# Nanobody edits against an ATP synthase delta/epsilon protein

The target is a bacterial ATP synthase F1 complex delta/epsilon subunit N-terminal domain-containing protein.

Target sequence: MKLSIYSLKKILFAGEASLLNCKTVMGEITVLDNHETYIGVLTAGVMKIVETPFGKTQGKEHFFEISSGFLEVRDGNEVRCMVE

Starting nanobody, numbered sequentially along the chain: EVQLVESGGGLVKPGGSLRLSCAASGFTFSDYLMAWFRQAPGKEREFVSAINGDGLTFYARSVKGRFTISRDNAKNSLYLQMNSLRAEDTAVYYCAAMFFPKGDDDLSGKKYWGQGTLVTVSS

The predicted pose of the binder on its target:
């Protein structure tokens, strides 16, 4: 999935990802490739991203501490977040 | 310049209904994720509801089934229909707009707030 994560100051991540895990006000969510359209409101916690693997190499993991934000899963396998 | 102006707040009895409006200007309204937040006296601002440009909605657990968010992109307006109001719904309600960067524009997100409208639910 094409994943973009923005703060009010900069881009925190942009690239191909196979997994996004984060906490919403309705509970924890894991977003994988071709997830149905969705919007969510993020709460304080750790956001985990796994980059899409290349060949036999495991995808690189990223962890971001956030206090709040929004998650949007769009058509065309695109996910974007605005976090604080 | 971005402006968000809330209206429709007032005093209502428990079980009553109220409809909030947010008039938006200074941006392409249909491109924005729109939301309502509220802040009760002495409490932190909390999420109420959100709607994206395509009309997909999301609600806080405490308001789901009682509140309905909607938007009219032709009128650059956001709405919140509040039914079955309770005393704990008393708060200042804020309209918010979230912009995600496109292409060569500023590479950061933008968030805008209105000034708020007071809703009081009291016997």
């Amino acid at each position: 999935m094409k994943l973009s994560i923005y703060s009010l100051k900069k881009i925190l991540f942009a690239g191909e990802a196979s997994l996004l895990n984060c906490k919403t006000v309705m509970g924890e969510i894991t977003v994988l490739d071709n997830h149905e359209t969705y919007i969510g409101v993020l709460t304080a916690g750790v956001m985990k991203i796994v980059e899409t693997p290349f060949g036999k190499t495991q995808g690189k993991e990223h962890f971001f501490e956030i206090s709040s934000g929004f998650l949007e899963v769009r058509d065309g396998n695109e996910v974007r977040c605005m976090v604080e | 310049e971005v402006q968000l102006v809330e209206s429709g707040g007032g005093l209502v009895k428990p079980g009553g209904s109220l409809r909030l409006s947010c008039a938006a200007s200074g941006f392409t309204f249909s491109d924005y994720l729109m939301a309502w937040f509220r802040q009760a006296p002495g409490k932190e601002r909390e999420f109420v509801s959100a709607i994206n440009g395509d009309g997909l909605t999301f609600y806080a657990r405490s308001v789901k089934g009682r509140f309905t968010i909607s938007r009219d992109n032709a009128k650059n307006s956001l709405y919140l229909q509040m039914n079955s109001l309770r005393a704990e719904d008393t708060a200042v309600y804020y309209c918010a707009a979230m912009f995600f960067p496109k292409g060569d524009d500023d590479l950061s997100g933008k968030k805008y707030w209105g000034q708020g409208t007071l809703v009081t639910v009291s016997s």

Every structure here is predicted, and every outcome rests on a model's rating of the interface rather than on a measurement.

## M98T/P101E

How does M98T/P101E in CDR3 compare with the starting design?

It underperforms in silico. Binder M98 rests against target F70 and M82, and binder P101 against target Y6. Polar replacements probably suit these hydrophobic contacts poorly, though the model cannot place the candidate reliably.

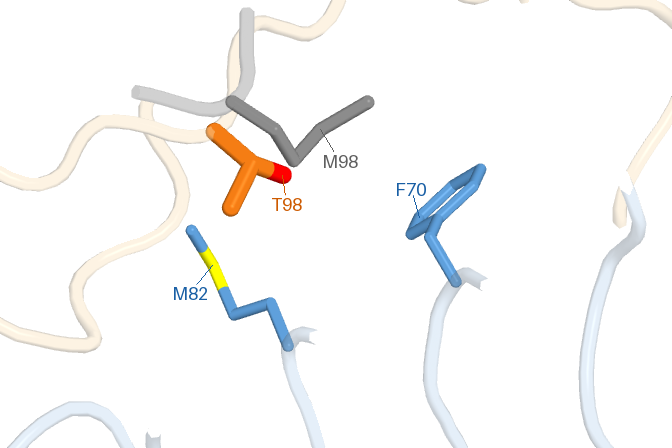
M98T overlaid on the earlier pose by target F70 and M82, with the old side chain gray, the new one orange and target residues blue. Here and below, any dashes link polar atoms that lie close in one sampled model; the text follows the consensus of the predictions, so the two can differ.

## S108D

What does S108D do in CDR3?

It is predicted to impair binding. The serine touches target L8 and K9 and hydrogen-bonds to the L8 backbone. Aspartate may fit this loop poorly despite the nearby lysine, but its position is too uncertain to show why.

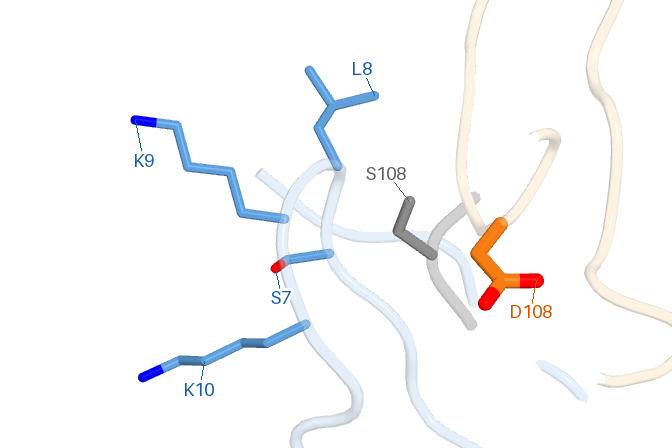
S108D beside target S7, L8, K9 and K10.

## L56S/F58Q

How does CDR2 respond to L56S/F58Q?

The result is a predicted loss. Binder L56 covers target T37, Y38 and I39, while binder F58 meets target V25, M26, I39 and V41. Reduced hydrophobic packing is a plausible cause, although no dependable pose emerges and neither edit is isolated.

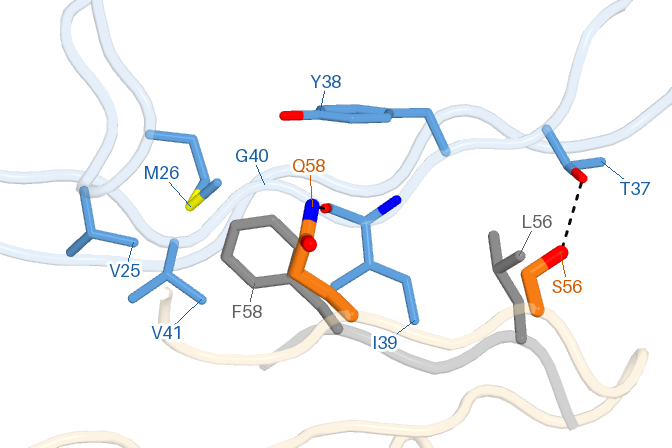
L56S/F58Q with target V25, M26 and T37 through V41.

## F100L

What follows from F100L in CDR3?

A predicted gain follows, making this the best design so far. Leucine keeps the contacts with target R80, C81 and M82 and trades target Y6 for F70. The smaller side chain may let the loop settle differently: binder K102 gains a backbone hydrogen bond to target Y6 and lies against target R80, despite their like charges.

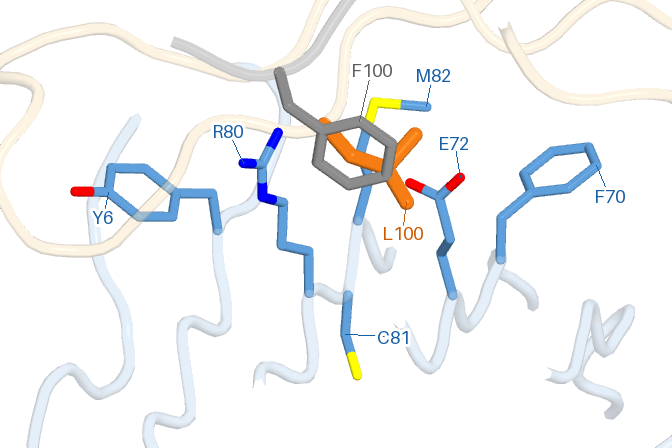
F100L among target Y6, F70, R80, C81 and M82.

## L56D/S108N

With F100L in place, how does L56D/S108N fare?

It is far less likely to bind, by the model, and its pose is unresolved. Aspartate puts a charge where leucine lay along target T37 to I39, which is probably costly. Asparagine may also disturb the serine's hydrogen bond to target L8.

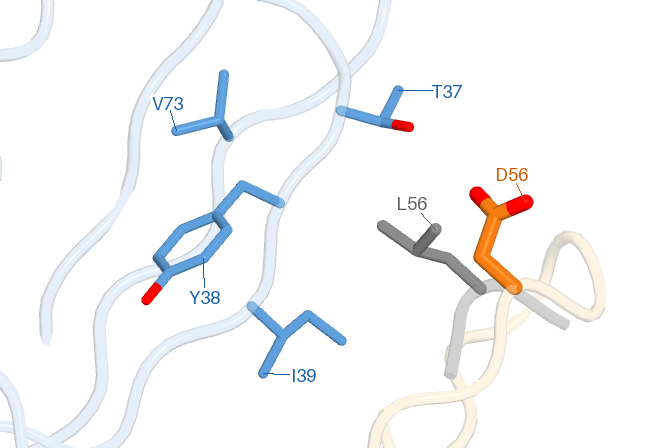
L56D near target T37, Y38, I39 and V73.

## F58Y/P101G

What is the effect of F58Y/P101G?

The pair brings a large predicted loss. It adds a hydroxyl to the ring touching target M26 and I39 and removes the proline resting on target Y6. With no trustworthy pose, the two effects cannot be separated here.

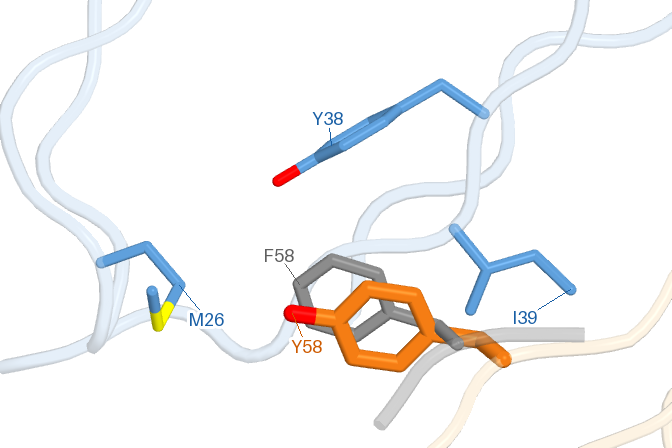
F58Y beside target M26, Y38 and I39.

## G109M

What happens when G109M adds a side chain to CDR3?

The candidate underperforms badly in silico. The glycine forms a backbone-to-backbone hydrogen bond with target S7. A bulky residue may hinder that close approach, though the model settles on no clear arrangement.

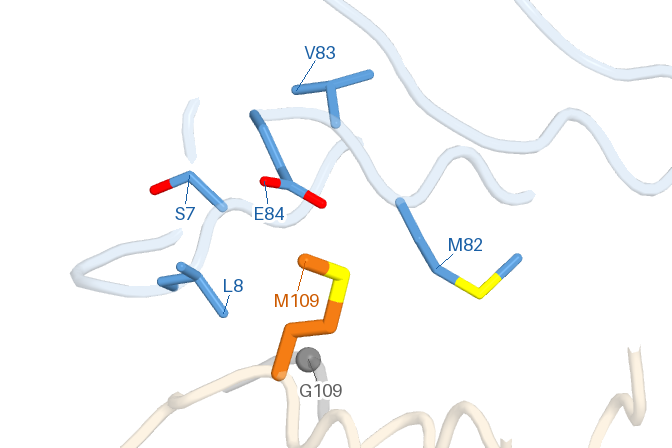
G109M with target S7, L8 and M82 through E84.

## D105L

How does the CDR3 edit D105L turn out?

It is predicted to impair binding severely, leaving the pose uncertain. Binder D105 bonds to target Y6 through its backbone, which leucine could also offer, so that contact does not explain the result. Aspartate may help shape the loop.

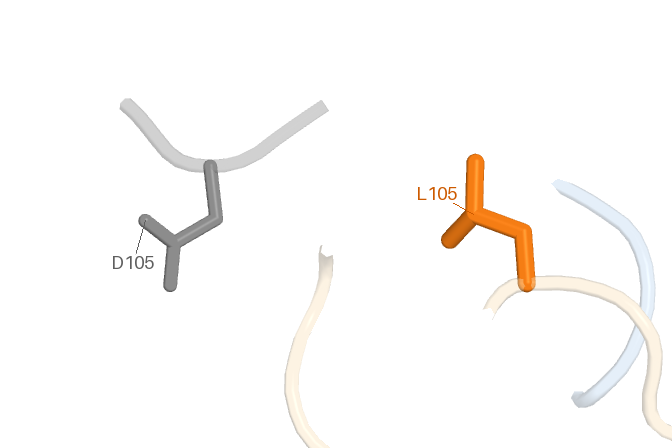
D105L overlaid on the earlier pose, with no target residue near enough to draw.

## P101T/D105Y

What does P101T/D105Y do to the same loop?

It produces a large predicted loss. Both original residues engage target Y6, proline by packing and aspartate by a backbone hydrogen bond. Replacing them may reshape CDR3, but there is no reliable structure to confirm this.

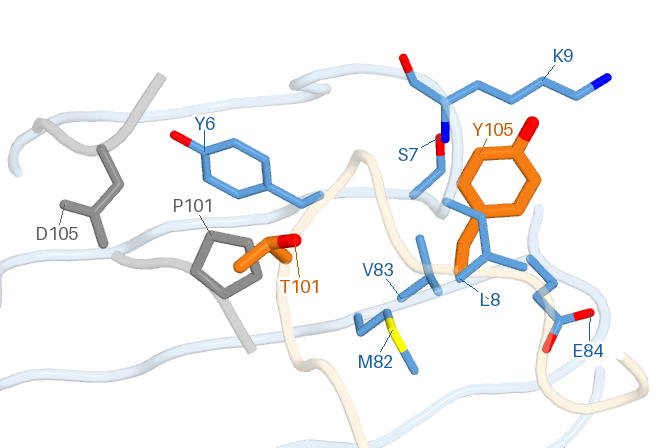
P101T/D105Y overlaid on the earlier pose, with target Y6 through K9 and M82 through E84.

## L56I/P101D

Where does L56I/P101D rank?

It falls far below the best design so far in silico and cannot be positioned with confidence. Isoleucine shifts a branch point beside target T37 to I39, while aspartate replaces the proline ring at target Y6 with a charge. Either could spoil the fit.

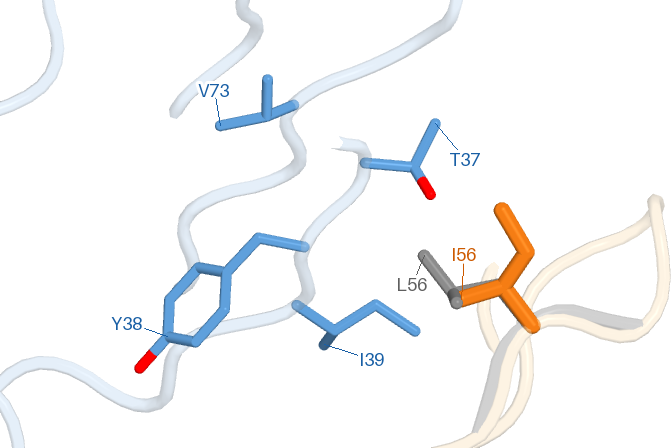
L56I overlaid on the earlier pose near target T37, Y38 and I39.

## F58Q/L107R

What comes of F58Q/L107R?

This candidate outperforms in silico, and both edits are carried forward. Glutamine gives up the phenylalanine's contact with target M26 but stays against target I39 and hydrogen-bonds to its backbone. Binder residue 107 only grazes target Y6, before and after. The new bond is a plausible explanation, although neither edit is tested alone.

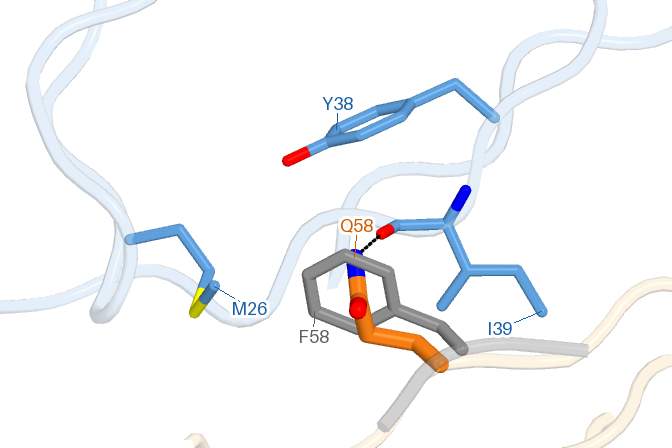
F58Q beside target M26, Y38 and I39.

## L56I/K111I

On this background, how does L56I/K111I perform?

By the model, it is much less likely to bind. Binder I56 keeps target T37 and I39 but loses Y38. Binder K111 forms a salt bridge with target E84, which isoleucine exchanges for only glancing contact with target L8, F70 and M82. Both losses may contribute.

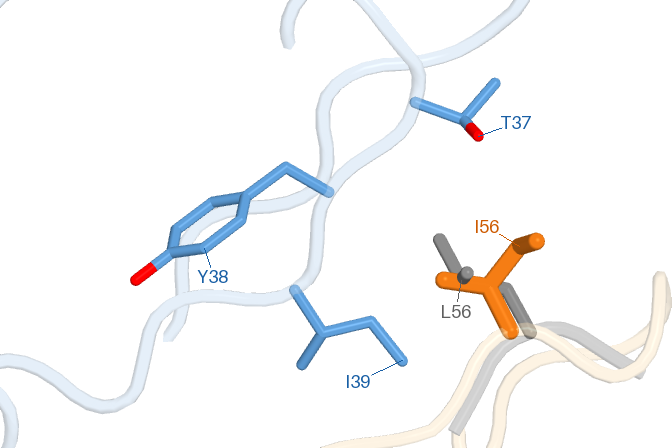
L56I against target T37, Y38 and I39.

## G103Y/S108G

How does CDR3 take G103Y/S108G?

Predicted binding is essentially unchanged, and the edits are not kept. Tyrosine reaches target K2 and G15, and the backbone hydrogen bond at its position moves from target S4 to E78. Binder residue 108 makes little contact either way. Binder P101 gains a bond to target S4 as binder K102 loses one to target Y6, so the changes may cancel.

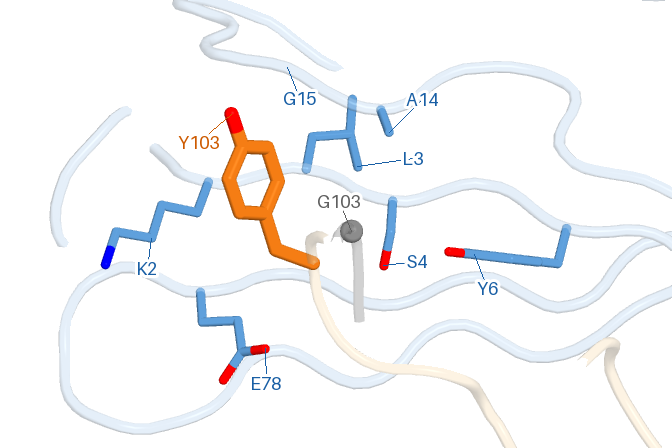
G103Y among target K2, S4, G15 and E78.

## L56S/G109Y

What results from L56S/G109Y?

The model predicts a loss. Tyrosine packs along target Y6 to L8, M82 and V83, with hydrogen bonds to S7 and V83. However, serine lets go of target T37 and Y38, binder L100 leaves target F70 and C81, and binder K102 loses its bond to target Y6. The added contacts apparently fail to compensate.

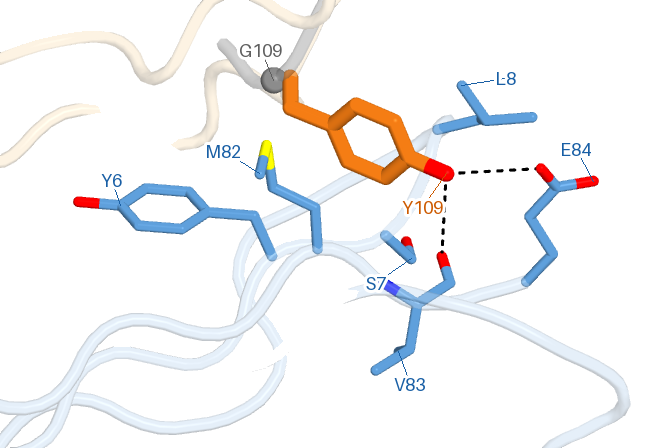
G109Y with target Y6 through L8 and M82 through E84.

## T57V/K111Y

How does T57V/K111Y compare?

It underperforms in silico. Binder residue 57 merely brushes target I39 in both forms. Tyrosine lies against target L8, M82 and E84 but cannot reproduce the lysine's salt bridge to E84, whose loss is the likelier cause.

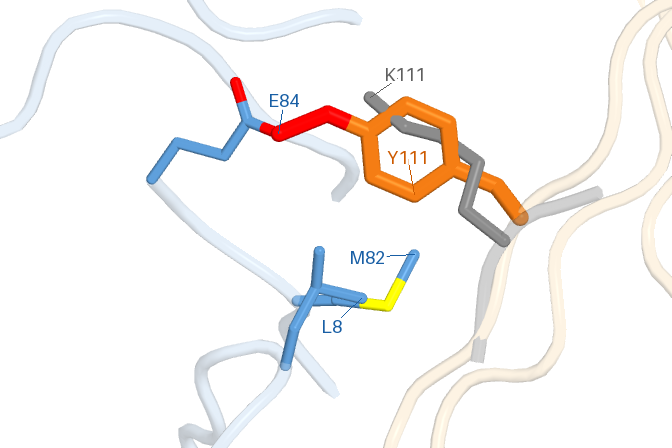
K111Y beside target L8, M82 and E84.

## N52D

What does N52D change in CDR2?

The design becomes less likely to bind, by the model. Both side chains touch target I39, but asparagine hydrogen-bonds to target E72, whereas aspartate sets a negative charge beside it. Repulsion probably replaces a favorable interaction.

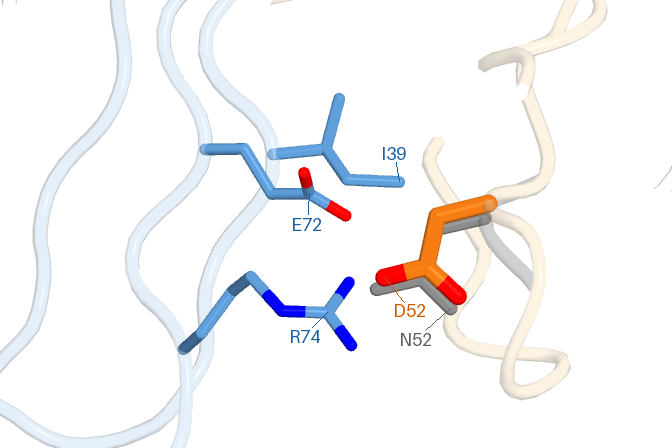
N52D near target I39, E72 and R74.

## M98V/K102R

How does the CDR3 pair M98V/K102R fare?

It is predicted to improve binding and becomes the best design so far. Valine touches target F70 and M82, where methionine in this background reaches only F70. Arginine retains the lysine's contacts with target Y6 and R80, and binder L100 shifts from target M82 to L71. Better hydrophobic fit may be responsible, but neither edit can be credited alone.

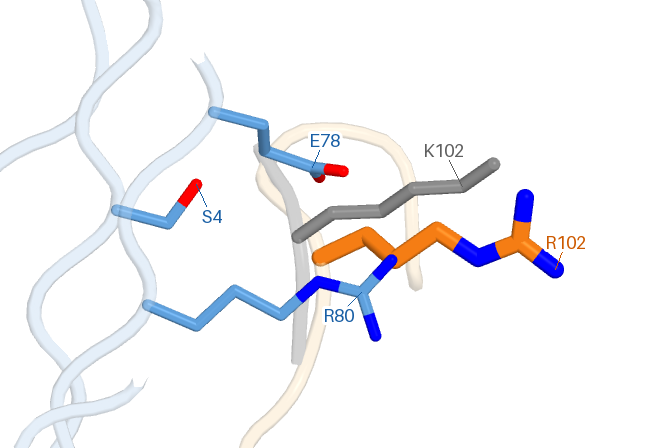
K102R with target S4, E78 and R80.

## L100F/R102F

What happens with L100F/R102F?

The outcome is a predicted loss. Binder F100 leaves target L71, adding target E72, M82 and a backbone hydrogen bond to R80. Binder F102 sits against target R74 and R80, removing the like-charge pairing but losing the bond to target Y6. Binder D54 also loses its salt bridge with target R74, so the rings may disrupt more than they add.

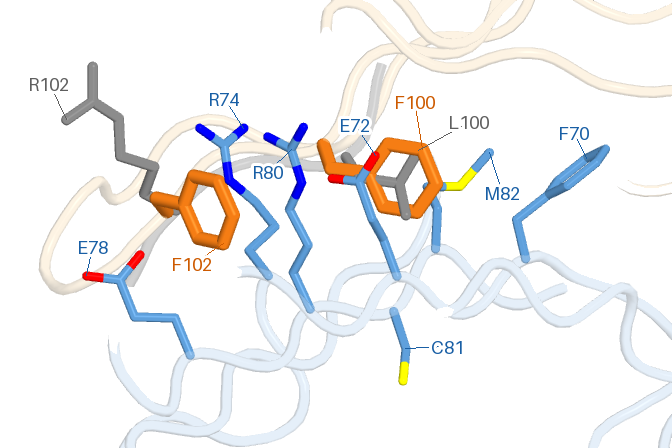
L100F/R102F among target F70, E72, R74, R80 and M82.

## P101G

What does P101G do on its own?

It is predicted to impair binding sharply. A backbone hydrogen bond to target Y6 replaces the proline's packing there, binder L100 shifts away from target L71, and the salt bridge from binder D54 to target R74 disappears. Proline's rigid ring probably organizes the loop, consistent with the losses in every candidate that replaces it.

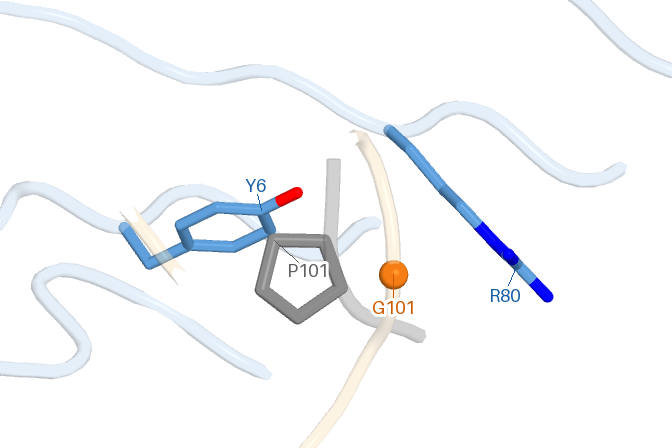
P101G beside target Y6 and R80.

## F58Q/M98V/F100L/K102R/L107R

The best design overall carries F58Q/M98V/F100L/K102R/L107R. It far outperforms the start in silico, and its interface is modelled with confidence.

Final sequence: EVQLVESGGGLVKPGGSLRLSCAASGFTFSDYLMAWFRQAPGKEREFVSAINGDGLTQYARSVKGRFTISRDNAKNSLYLQMNSLRAEDTAVYYCAAVFLPRGDDDRSGKKYWGQGTLVTVSS

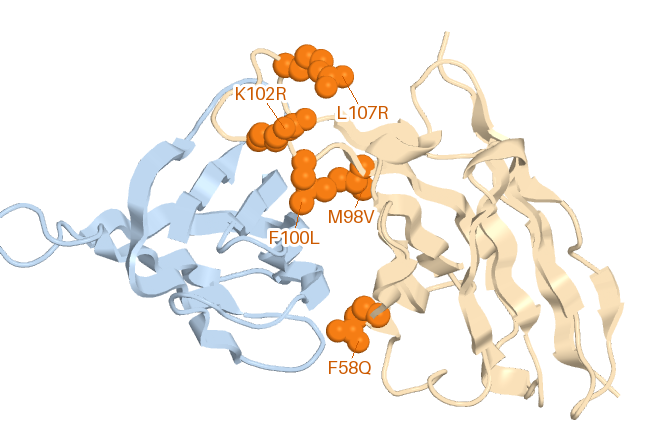
The whole final complex, with the target pale blue, the binder pale orange and side chains that differ from the start as orange spheres.

## What this target wants from a binder

The predictions favor hydrophobic cover for two target patches. Binder L33, F47 and L56 pack around target T37 to V41, while binder F37, V98 and L100 gather on target F70 and the nearby R80 to M82 strand. Leucine is preferred to phenylalanine at binder position 100.

Around these patches, the model favors matched polar partners: binder N52 with target E72, binder D54 with target R74, binder K111 with target E84, and binder Q58 with the backbone of target I39. Along target Y6 and S7, it prefers a CDR3 with rigid P101, small G109 and aspartate at 105.

The clearest binder changes to avoid, by these predictions, are a negative charge at 52 or 108, removal of the proline at 101, and bulky hydrophobic residues at 105 or 109. Candidates that replace L56 or K111 also consistently underperform in silico, although that evidence comes only from paired edits.